Replacements in an antibody Fv directed at a Eubacteriales Tyr recombinase domain-containing protein

The Fv covered a mostly helical surface of its target, a Tyr recombinase domain-containing protein from Eubacteriales. On this surface, isoleucine and tyrosine side chains lay among polar and charged residues, many of them acidic.

Target sequence: MNKKTVALTDQQYIDIITSIKSGFCHAGREYKPNERIATALTLEANLGLRISDILQLHYCDIIKDGDRYRLNISEIKTGKERIFTVPEEIREYINDYRIGNHMTEQQHLFDLSERQIQKHLLHLDNLKMTA

Starting Fv: VH: DVQLQESGPSLVKPSQTLSLTCSVTGDSITSNYWSWIRKFPGNRLEYMGYVKDDGTAYYNPSLKSRISITRDTSKNQYYLDLNSVTTEDTATYYCANRRGEYWGQGTLVTVSA VL: DIVLTQSPATLSVTPGNSVSLSCRASQSNILFLHWYQQKSHESPRLLIKYWDERISGIPSRFSGSGSGTDFTLSINSVETEDFGMYFCQQRFFGLYTFGGGTKLEIK

Co-folded model of the target and the binder:
């Protein structure tokens, strides 16, 4: 997250994701349901990766290494290499999203910018969230 | 369509091993993770464990010392072995895939002397 | 361990009325709460995955929601085929548990 994004509690993540899934209105503008942003935020909450790293993911980046799945991330902001164990439940969630959206394993999971996500978060923060 | 069918004894004596088979049709057993769930009298469900696509298994910690879940890919079947049963293991046993999308019809197993 | 507490244990309803079934988790887990239906003499059926995603083929009168550790299954305008048991399930990093169930019965 950049400097304008604060750490969110589990309750705040659920509320934000729910609103993004259902759609919302802010200042006369309708924000349609957005599965992509909701899924990206769900992964951020559960993997502990920065949203910028989430947005660069492909399903094929999750590789089987012995009896577990791993994700090797070169973090965009720091350049630091990190290896994450991906729990089965998270891998299945990501694959459900990919298949449901008719995506190949080689496509970016999210055709989104960080700015688009920050825009949604800003407007929801003004409407629904307490500081 | 994926179909699951439980088979095995309906009556087992205390201290024996309960052994059940799940036959899978309509999909390869290597295409999914396969689980056993049981329903006790009084409608309580317990997740017992599952076997992964590579043949390794995960078990509910409460059963860890006496449960084994294995598979045979050539027969497209997977198995439950529950050792040292007591009357408290009397339940309806279901096979299902790990995500709960497909279920067998269930088989009642009674443990009594 | 994660404990799932379902309430009420029994809910009597006249067909056509709406109901809400509660599942409270002992820990927060925003991905891994699911809902099942089990009618008399049938196997469980998955209704809702990931607290609010309806499974294909499940009628739109079923919906799920969550708030922190509190999760709700709502049935809008209950039909006679809806009577039976309802279970929530947590699948969290190998810790798979079911709630105690809610029996939905005709009033």
């Amino acid at each position: 997250m950049n400097k304008k994004t604060v750490a969110l509690t589990d309750q705040q993540y659920i509320d934000i994701i729910t609103s993004i899934k259902s759609g919302f209105c802010h200042a006369g503008r309708e924000y349609k349901p957005n599965e992509r942003i909701a899924t990206a935020l769900t992964l951020e909450a559960n993997l502990g990766l920065r949203i910028s790293d989430i947005l660069q993911l492909h399903y094929c980046d999750i590789i089987k290494d012995g009896d577990r799945y791993r994700l090797n991330i070169s973090e965009i902001k720091t350049g630091k290499e990190r290896i994450f164990t991906v729990p089965e439940e998270i891998r299945e969630y990501i694959n459900d999203y990919r298949i449901g959206n008719h995506m190949t394993e080689q496509q970016h999971l999210f055709d989104l910018s960080e700015r688009q996500i920050q825009k949604h978060l800003l407007h929801l923060d003004n409407l629904k969230m307490t500081a | 369509d994926v179909q699951l069918q439980e088979s095995g004894p309906s009556l087992v004596k205390p201290s024996q091993t309960l052994s059940l088979t799940c036959s899978v049709t309509g999909d390869s057993i290597t295409s999914n993770y396969w689980s056993w769930i049981r329903k006790f009298p009084g409608n309580r469900l317990e997740y017992m464990g599952y076997v992964k696509d590579d043949g390794t298994a995960y078990y509910n910690p409460s059963l860890k010392s006496r449960i084994s879940i294995t598979r045979d890919t050539s027969k497209n079947q997977y198995y439950l072995d529950l050792n040292s049963v007591t009357t408290e293991d009397t339940a309806t046993y279901y096979c299902a895939n790990r995500r709960g999308e497909y279920w067998g019809q269930g088989t009642l197993v009674t443990v009594s002397a | 361990d994660i404990v799932l507490t379902q309430s009420p244990a029994t809910l009597s309803v006249t067909p056509g009325n709406s109901v809400s079934l509660s599942c409270r988790a002992s820990q927060s887990n925003i991905l891994f709460l699911h809902w099942y239906q089990q009618k008399s003499h049938e196997s469980p059926r998955l209704l809702i995955k990931y607290w609010d995603e309806r499974i294909s083929g499940i009628p739109s009168r079923f919906s799920g929601s969550g708030s922190g550790t509190d999760f709700t299954l709502s049935i809008n305008s209950v039909e006679t085929e809806d009577f039976g048991m309802y279970f929530c399930q947590q699948r969290f990093f190998g810790l798979y548990t079911f709630g105690g169930g809610t029996k939905l019965e005709i009033k």

Residues were numbered sequentially along each chain shown, rather than by an antibody convention. All structures and binding outcomes were computed, and none was measured. Each trial was made from, and compared with, the best design up to that point, termed the parent.

Trial 1. The starting design received light-chain S28N+F32K+Y50E. S28 had hydrogen-bonded to target D10, F32 had rested against target E89 and I90, and Y50 against target Y93. The variant underperformed in silico and was dropped. It could not be placed reliably on the target. Exchanging aromatic contact residues for charged ones was a plausible cause, although the replacements were not separated.

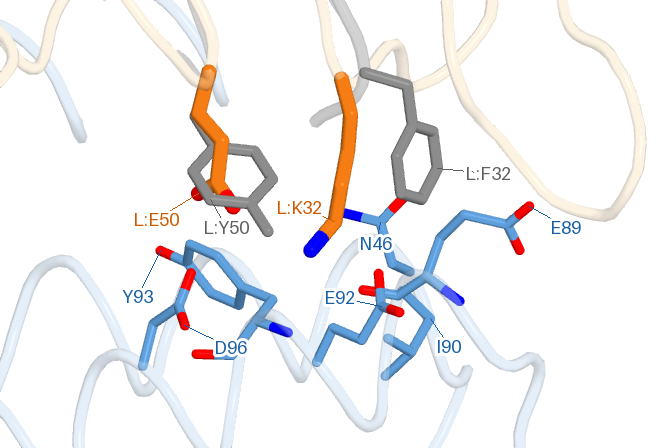
Light-chain F32K+Y50E laid onto the parent's pose near target E89, I90, Y93 and D96, with old side chains in gray, new ones in orange and target residues in blue. Each close-up shows one of several predicted models, with close polar atoms joined by dashes; the description keeps to bonds found in a majority of the models.

Trial 2. Light-chain F92H altered a CDR-L3 residue that had only grazed target E89. It outperformed the parent in silico and was carried forward. H92 hydrogen-bonded to target N46, while light-chain L31 lost its packing against target N46, I90 and Y93. The gain probably came from histidine's ring nitrogens, which can pair with an asparagine amide as phenylalanine cannot.

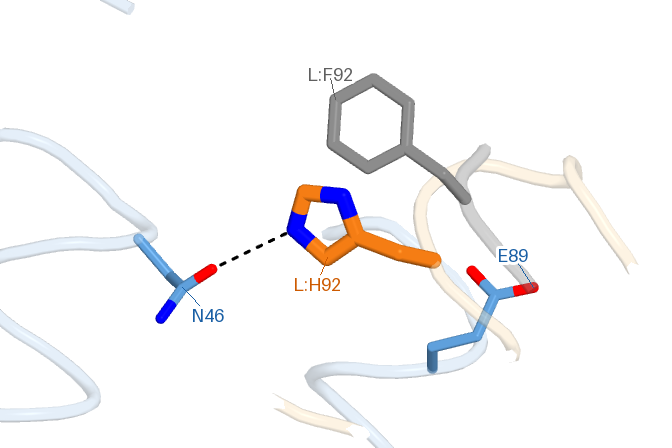
Light-chain F92H with target N46 and E89.

Trial 3. Light-chain E53F was made in CDR-L2. E53 had formed a salt bridge with target K21 in the starting design but had no persistent partner in the parent. In silico, the variant underperformed by a wide margin and was discarded. No dependable binding geometry emerged. The parent's contacts did not explain so large a loss, though a negative charge near target K21 may have mattered.

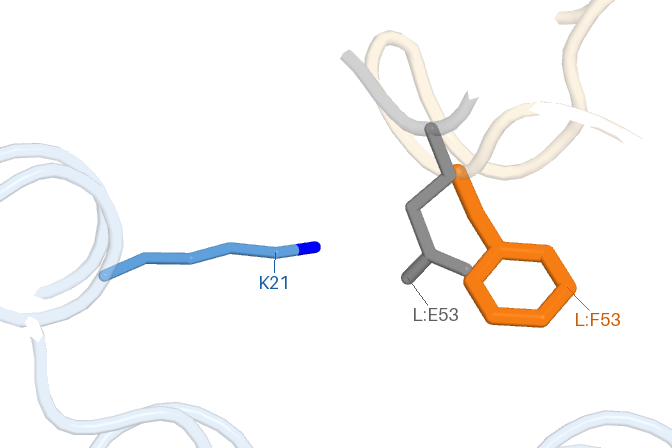
Light-chain E53F with target K21.

Trial 4. Light-chain Y50E was tested alone. This CDR-L2 tyrosine had lain against target Y93 and D96 and hydrogen-bonded to the latter. The replacement greatly underperformed in silico, so Y50 was retained. The modelled complex was too uncertain to assign contacts. Glutamate presumably both removed the aromatic packing and brought a repelling charge toward target D96.

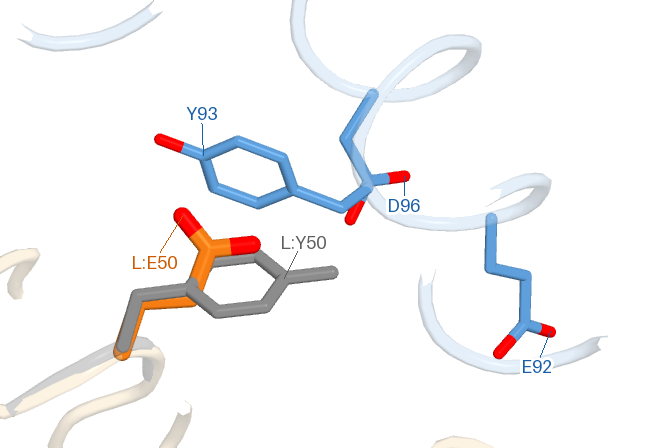
Light-chain Y50E laid onto the parent's pose beside target E92, Y93 and D96.

Trial 5. Light-chain Y96K replaced a CDR-L3 tyrosine that had leaned on target E89 and hydrogen-bonded to it. The variant markedly underperformed in silico and was not kept. Its position on the target was unresolved. Although lysine could in principle pair with glutamate, its flexible chain apparently did not substitute for the ring and hydroxyl of tyrosine.

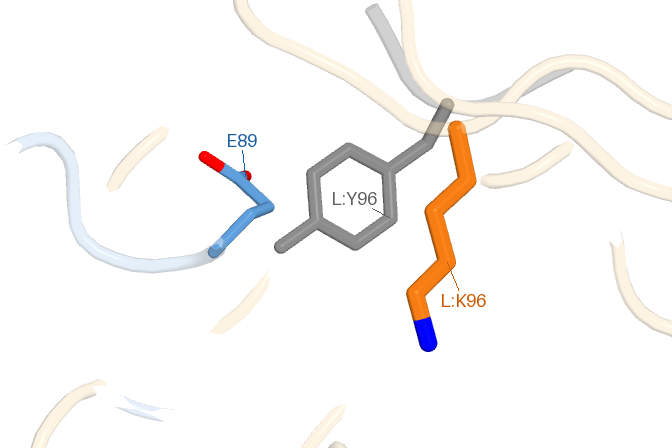
Light-chain Y96K laid onto the parent's pose beside target E89.

Trial 6. Light-chain L31P changed a CDR-L1 residue that by then made only glancing contact with target T42 and N46. This design outperformed the parent in silico by a wide margin and succeeded it. P31 settled against target T42 and Y93, and light-chain F93 gained contact with target I90. The compact proline ring probably fitted this site more closely, and its restricted backbone may have steadied the loop.

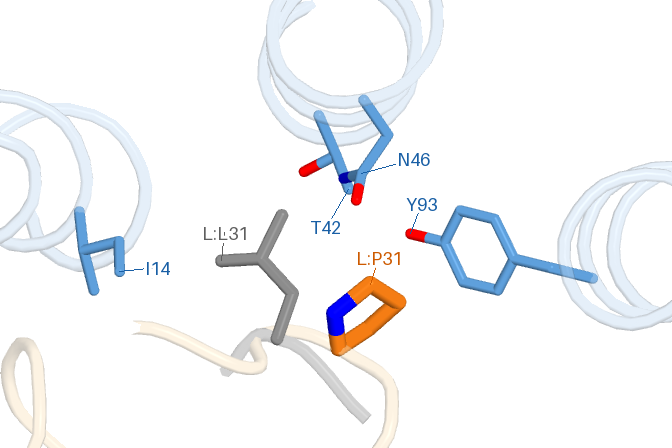
Light-chain L31P with target I14, T42, N46 and Y93.

Trial 7. Heavy-chain R98K was introduced in CDR-H3, where the arginine had formed salt bridges with target E88 and E92 while lying near the like charge of target R91. The variant performed on a par with the parent in silico and was not adopted. K98 kept the bridge to target E92 but no longer approached E88 or R91, and light-chain W51 lost contact with target T18. Reduced repulsion may have offset the lost contacts.

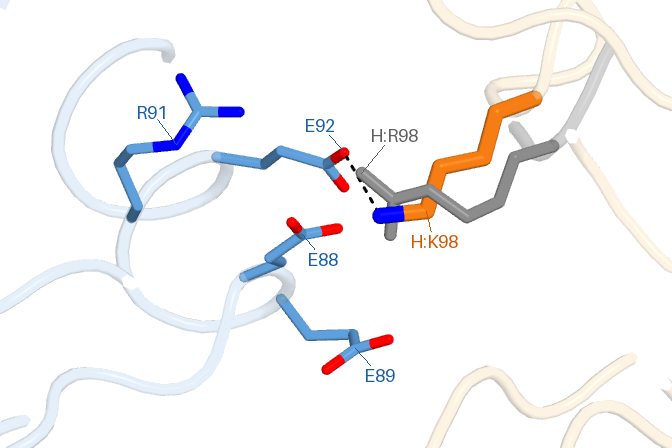
Heavy-chain R98K with target E88, E89, R91 and E92.

Trial 8. Heavy-chain R98K was combined with light-chain R91S+L95I. Heavy-chain R98 had bridged target E88 and E92, light-chain R91 had brushed target E89, and light-chain L95 had made no lasting contact. The combination outperformed in silico and became the parent. K98 now bridged target E89 and E92, S91 and I95 added no contacts, and light-chain F93 lost its packing against target I90. Because R98K alone had been neutral, one or both light-chain replacements probably contributed. Removing the light-chain arginine may have eased the lysine's approach to target E89.

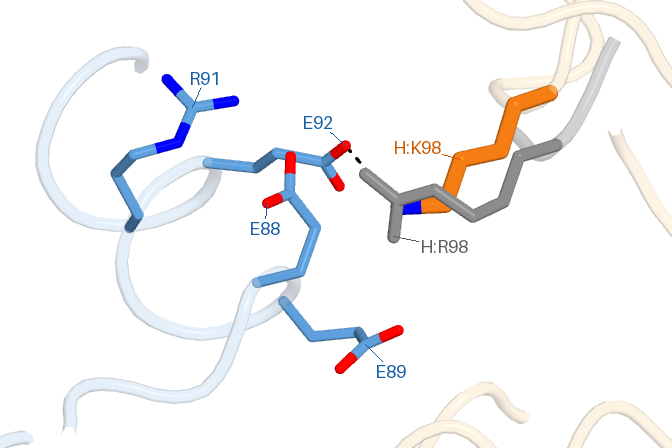
Heavy-chain R98K in the combined variant, with target E88, E89, R91 and E92.

Trial 9. Heavy-chain D53N accompanied light-chain N29V+F32L. D53 in CDR-H2 had formed a salt bridge with target K64. In CDR-L1, N29 had lacked a regular partner, and F32 had contacted target E89, I90 and Y93. In silico, the variant outperformed the parent, and all three replacements were kept. Neither N53 nor V29 engaged the target consistently, and L32 retained target E89 and I90. Light-chain S28 and P31 gained packing against target I14 and I90, respectively, while a salt bridge from light-chain E53 to target K21 was lost. Closer seating of CDR-L1 may have outweighed the lost charge pairs, but no single replacement could be credited.

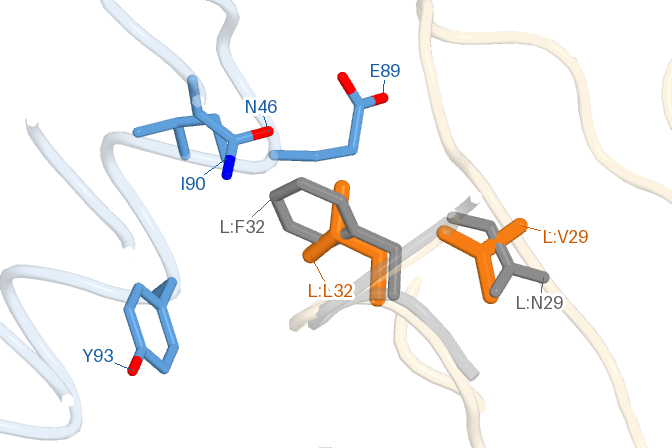
Light-chain N29V+F32L with target N46, E89, I90 and Y93.

Trial 10. Heavy-chain Y33W was joined with light-chain D52T+Y96S. Y33 in CDR-H1 had packed against and hydrogen-bonded to target E88, Y96 had done likewise with target E89, and D52 had formed a salt bridge with target K21. The design underperformed in silico and was set aside. W33 and T52 still touched their partners but without the polar bonds, S96 made no stable contact, and light-chain P31 lost target I90. The combined loss of bonds to charged target residues was the likely cost.

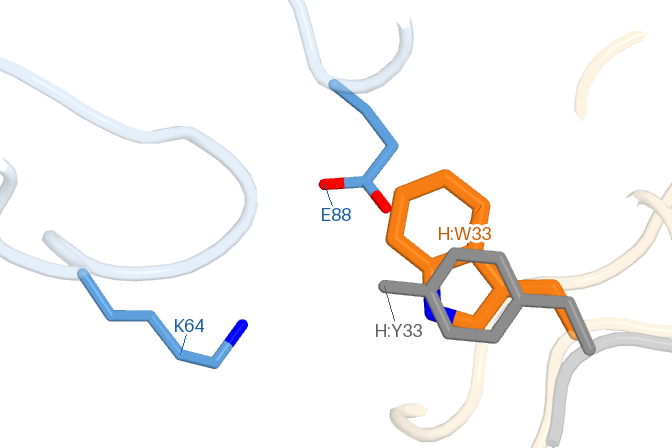
Heavy-chain Y33W with target K64 and E88.

Trial 11. Light-chain I30S replaced a CDR-L1 residue whose side chain had lain against target I14 and I17 and whose backbone had hydrogen-bonded to target N46. It underperformed in silico, leaving the parent unchanged. S30 preserved only the backbone bond, and light-chain S28 also lost contact with target I14. Serine was probably too small and polar to cover the target's isoleucines.

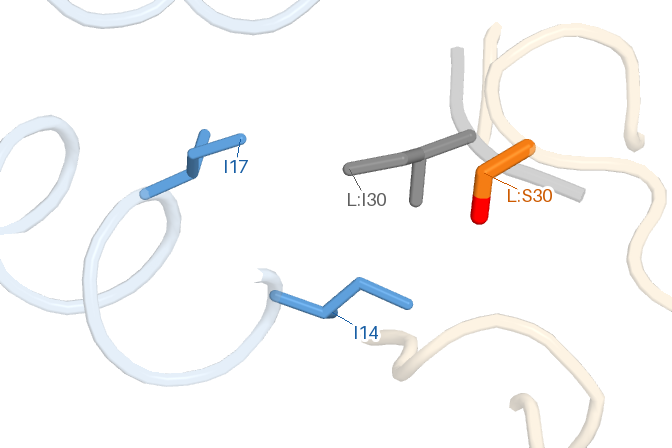
Light-chain I30S with target I14 and I17.

Trial 12. Heavy-chain Y50I+D54T was tested with light-chain Y50E. Heavy-chain Y50 and D54, both in CDR-H2, had made marginal contact with target E89 and D67, respectively. Light-chain Y50 had packed against target Y93 and D96, with a hydrogen bond to D96. The variant underperformed severely in silico and was rejected. As with the earlier variants bearing light-chain Y50E, no reliable complex was obtained. That replacement could have accounted for the loss, leaving the effect of the heavy-chain changes unknown.

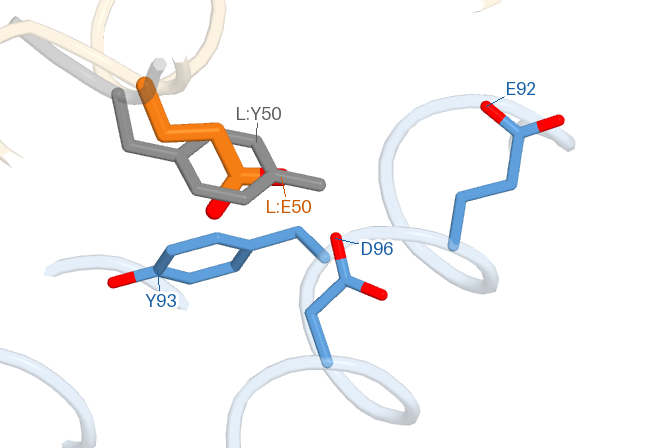
Light-chain Y50E in the combined variant, laid onto the parent's pose near target E92, Y93 and D96.

Trial 13. Light-chain S28V+W51R+S91K changed a residue in each light-chain CDR. S28 had rested on target I14 and W51 on target K21, while S91 had skimmed target E89. In silico, this design greatly underperformed, and the parent stood. V28 and K91 made the same contacts as their predecessors, whereas R51 hydrogen-bonded to target T18 but placed its positive charge near target K21. Light-chain Y50 gained a hydrogen bond to the backbone of target Y93, and heavy-chain R99 lost its packing against target E92. Repulsion and lost packing plausibly outweighed the new bonds, although W51R was not tested alone.

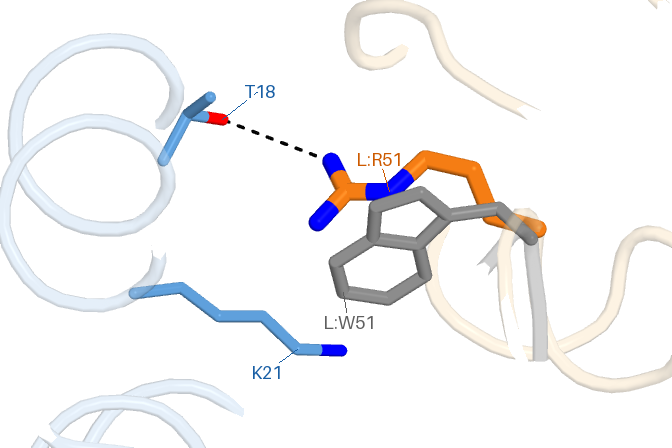
Light-chain W51R with target T18 and K21.

Trial 14. Light-chain L32H exchanged the leucine that had sat against target E89 and I90. The replacement underperformed by a large margin in silico and was not retained. H32 kept contact with target E89 alone, and light-chain P31 also parted from target I90. Phenylalanine and leucine had both reached I90, suggesting that the more polar histidine was poorly suited to covering it.

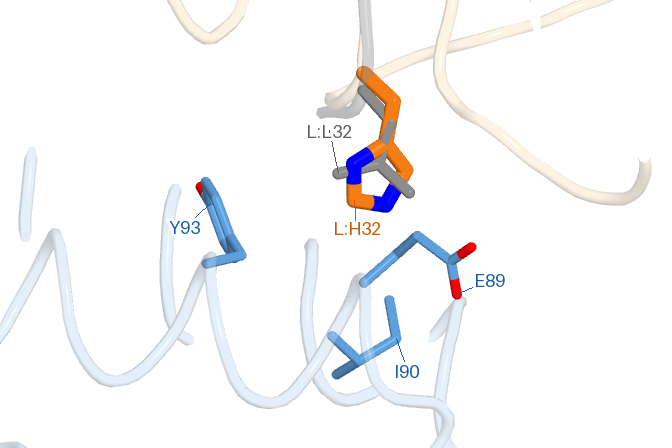
Light-chain L32H with target E89, I90 and Y93.

Trial 15. Heavy-chain Y33I was paired with light-chain I30V+L32I. Y33 had packed against and hydrogen-bonded to target E88, I30 had covered target I14 and I17, and L32 had contacted target E89 and I90. The variant strongly underperformed in silico and was discarded. I33 scarcely reached target E88, V30 lost target I17 but kept I14 and the backbone bond to N46, and I32 lost target I90. Packing also lapsed between heavy-chain R99 and target E92 and between light-chain S28 and target I14, although light-chain E53 regained its bridge to target K21. The individual effects were unresolved, but side-chain reach and branching appeared to matter as well as hydrophobicity.

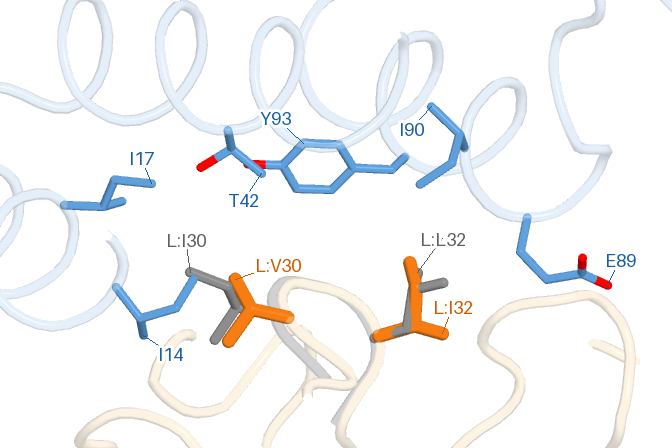
Light-chain I30V+L32I with target I14, I17, T42, E89, I90 and Y93.

The best design was that of trial 9, which far outperformed the starting Fv in silico and had a confidently predicted interface. It carried heavy-chain D53N+R98K and light-chain N29V+L31P+F32L+R91S+F92H+L95I.

Final Fv: VH: DVQLQESGPSLVKPSQTLSLTCSVTGDSITSNYWSWIRKFPGNRLEYMGYVKNDGTAYYNPSLKSRISITRDTSKNQYYLDLNSVTTEDTATYYCANKRGEYWGQGTLVTVSA VL: DIVLTQSPATLSVTPGNSVSLSCRASQSVIPLLHWYQQKSHESPRLLIKYWDERISGIPSRFSGSGSGTDFTLSINSVETEDFGMYFCQQSHFGIYTFGGGTKLEIK

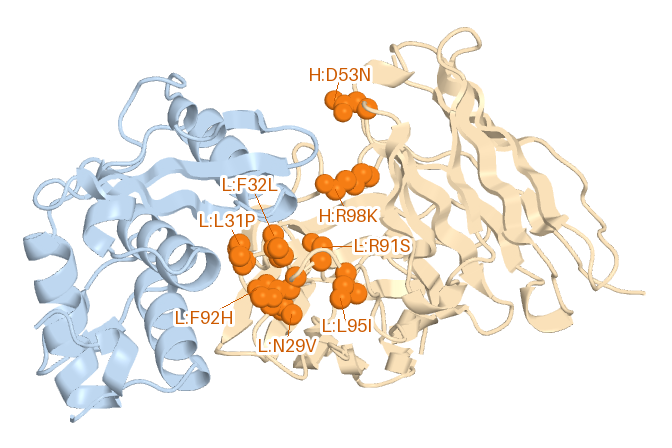
The final complex, with the target in pale blue, the Fv in pale orange and side chains that differ from the start as orange spheres.

Overall, the predictions favored a closely fitted, nonpolar CDR-L1, with light-chain I30 over target I14 and I17, P31 against target T42, I90 and Y93, and L32 against target E89 and I90. They also preferred histidine to phenylalanine at light-chain position 92, near target N46. Along the target's acidic stretch of E88, E89, E92 and D96, they favored positive side chains at heavy-chain K98 and R99 and light-chain K49, together with tyrosines able both to pack and to hydrogen-bond at heavy-chain position 33 and light-chain positions 50 and 96. Target K21 was best met by aromatic W51 and acidic D52 of the light chain.

Within the light chain, the predictions disfavored polar residues at positions 30 and 32, glutamate at 50, phenylalanine at 53 and lysine at 96. On the weaker evidence of combined replacements, they also argued against a positive charge beside target K21, valine at light-chain position 30, isoleucine at light-chain position 32 and removal of the tyrosine that bonded to target E88.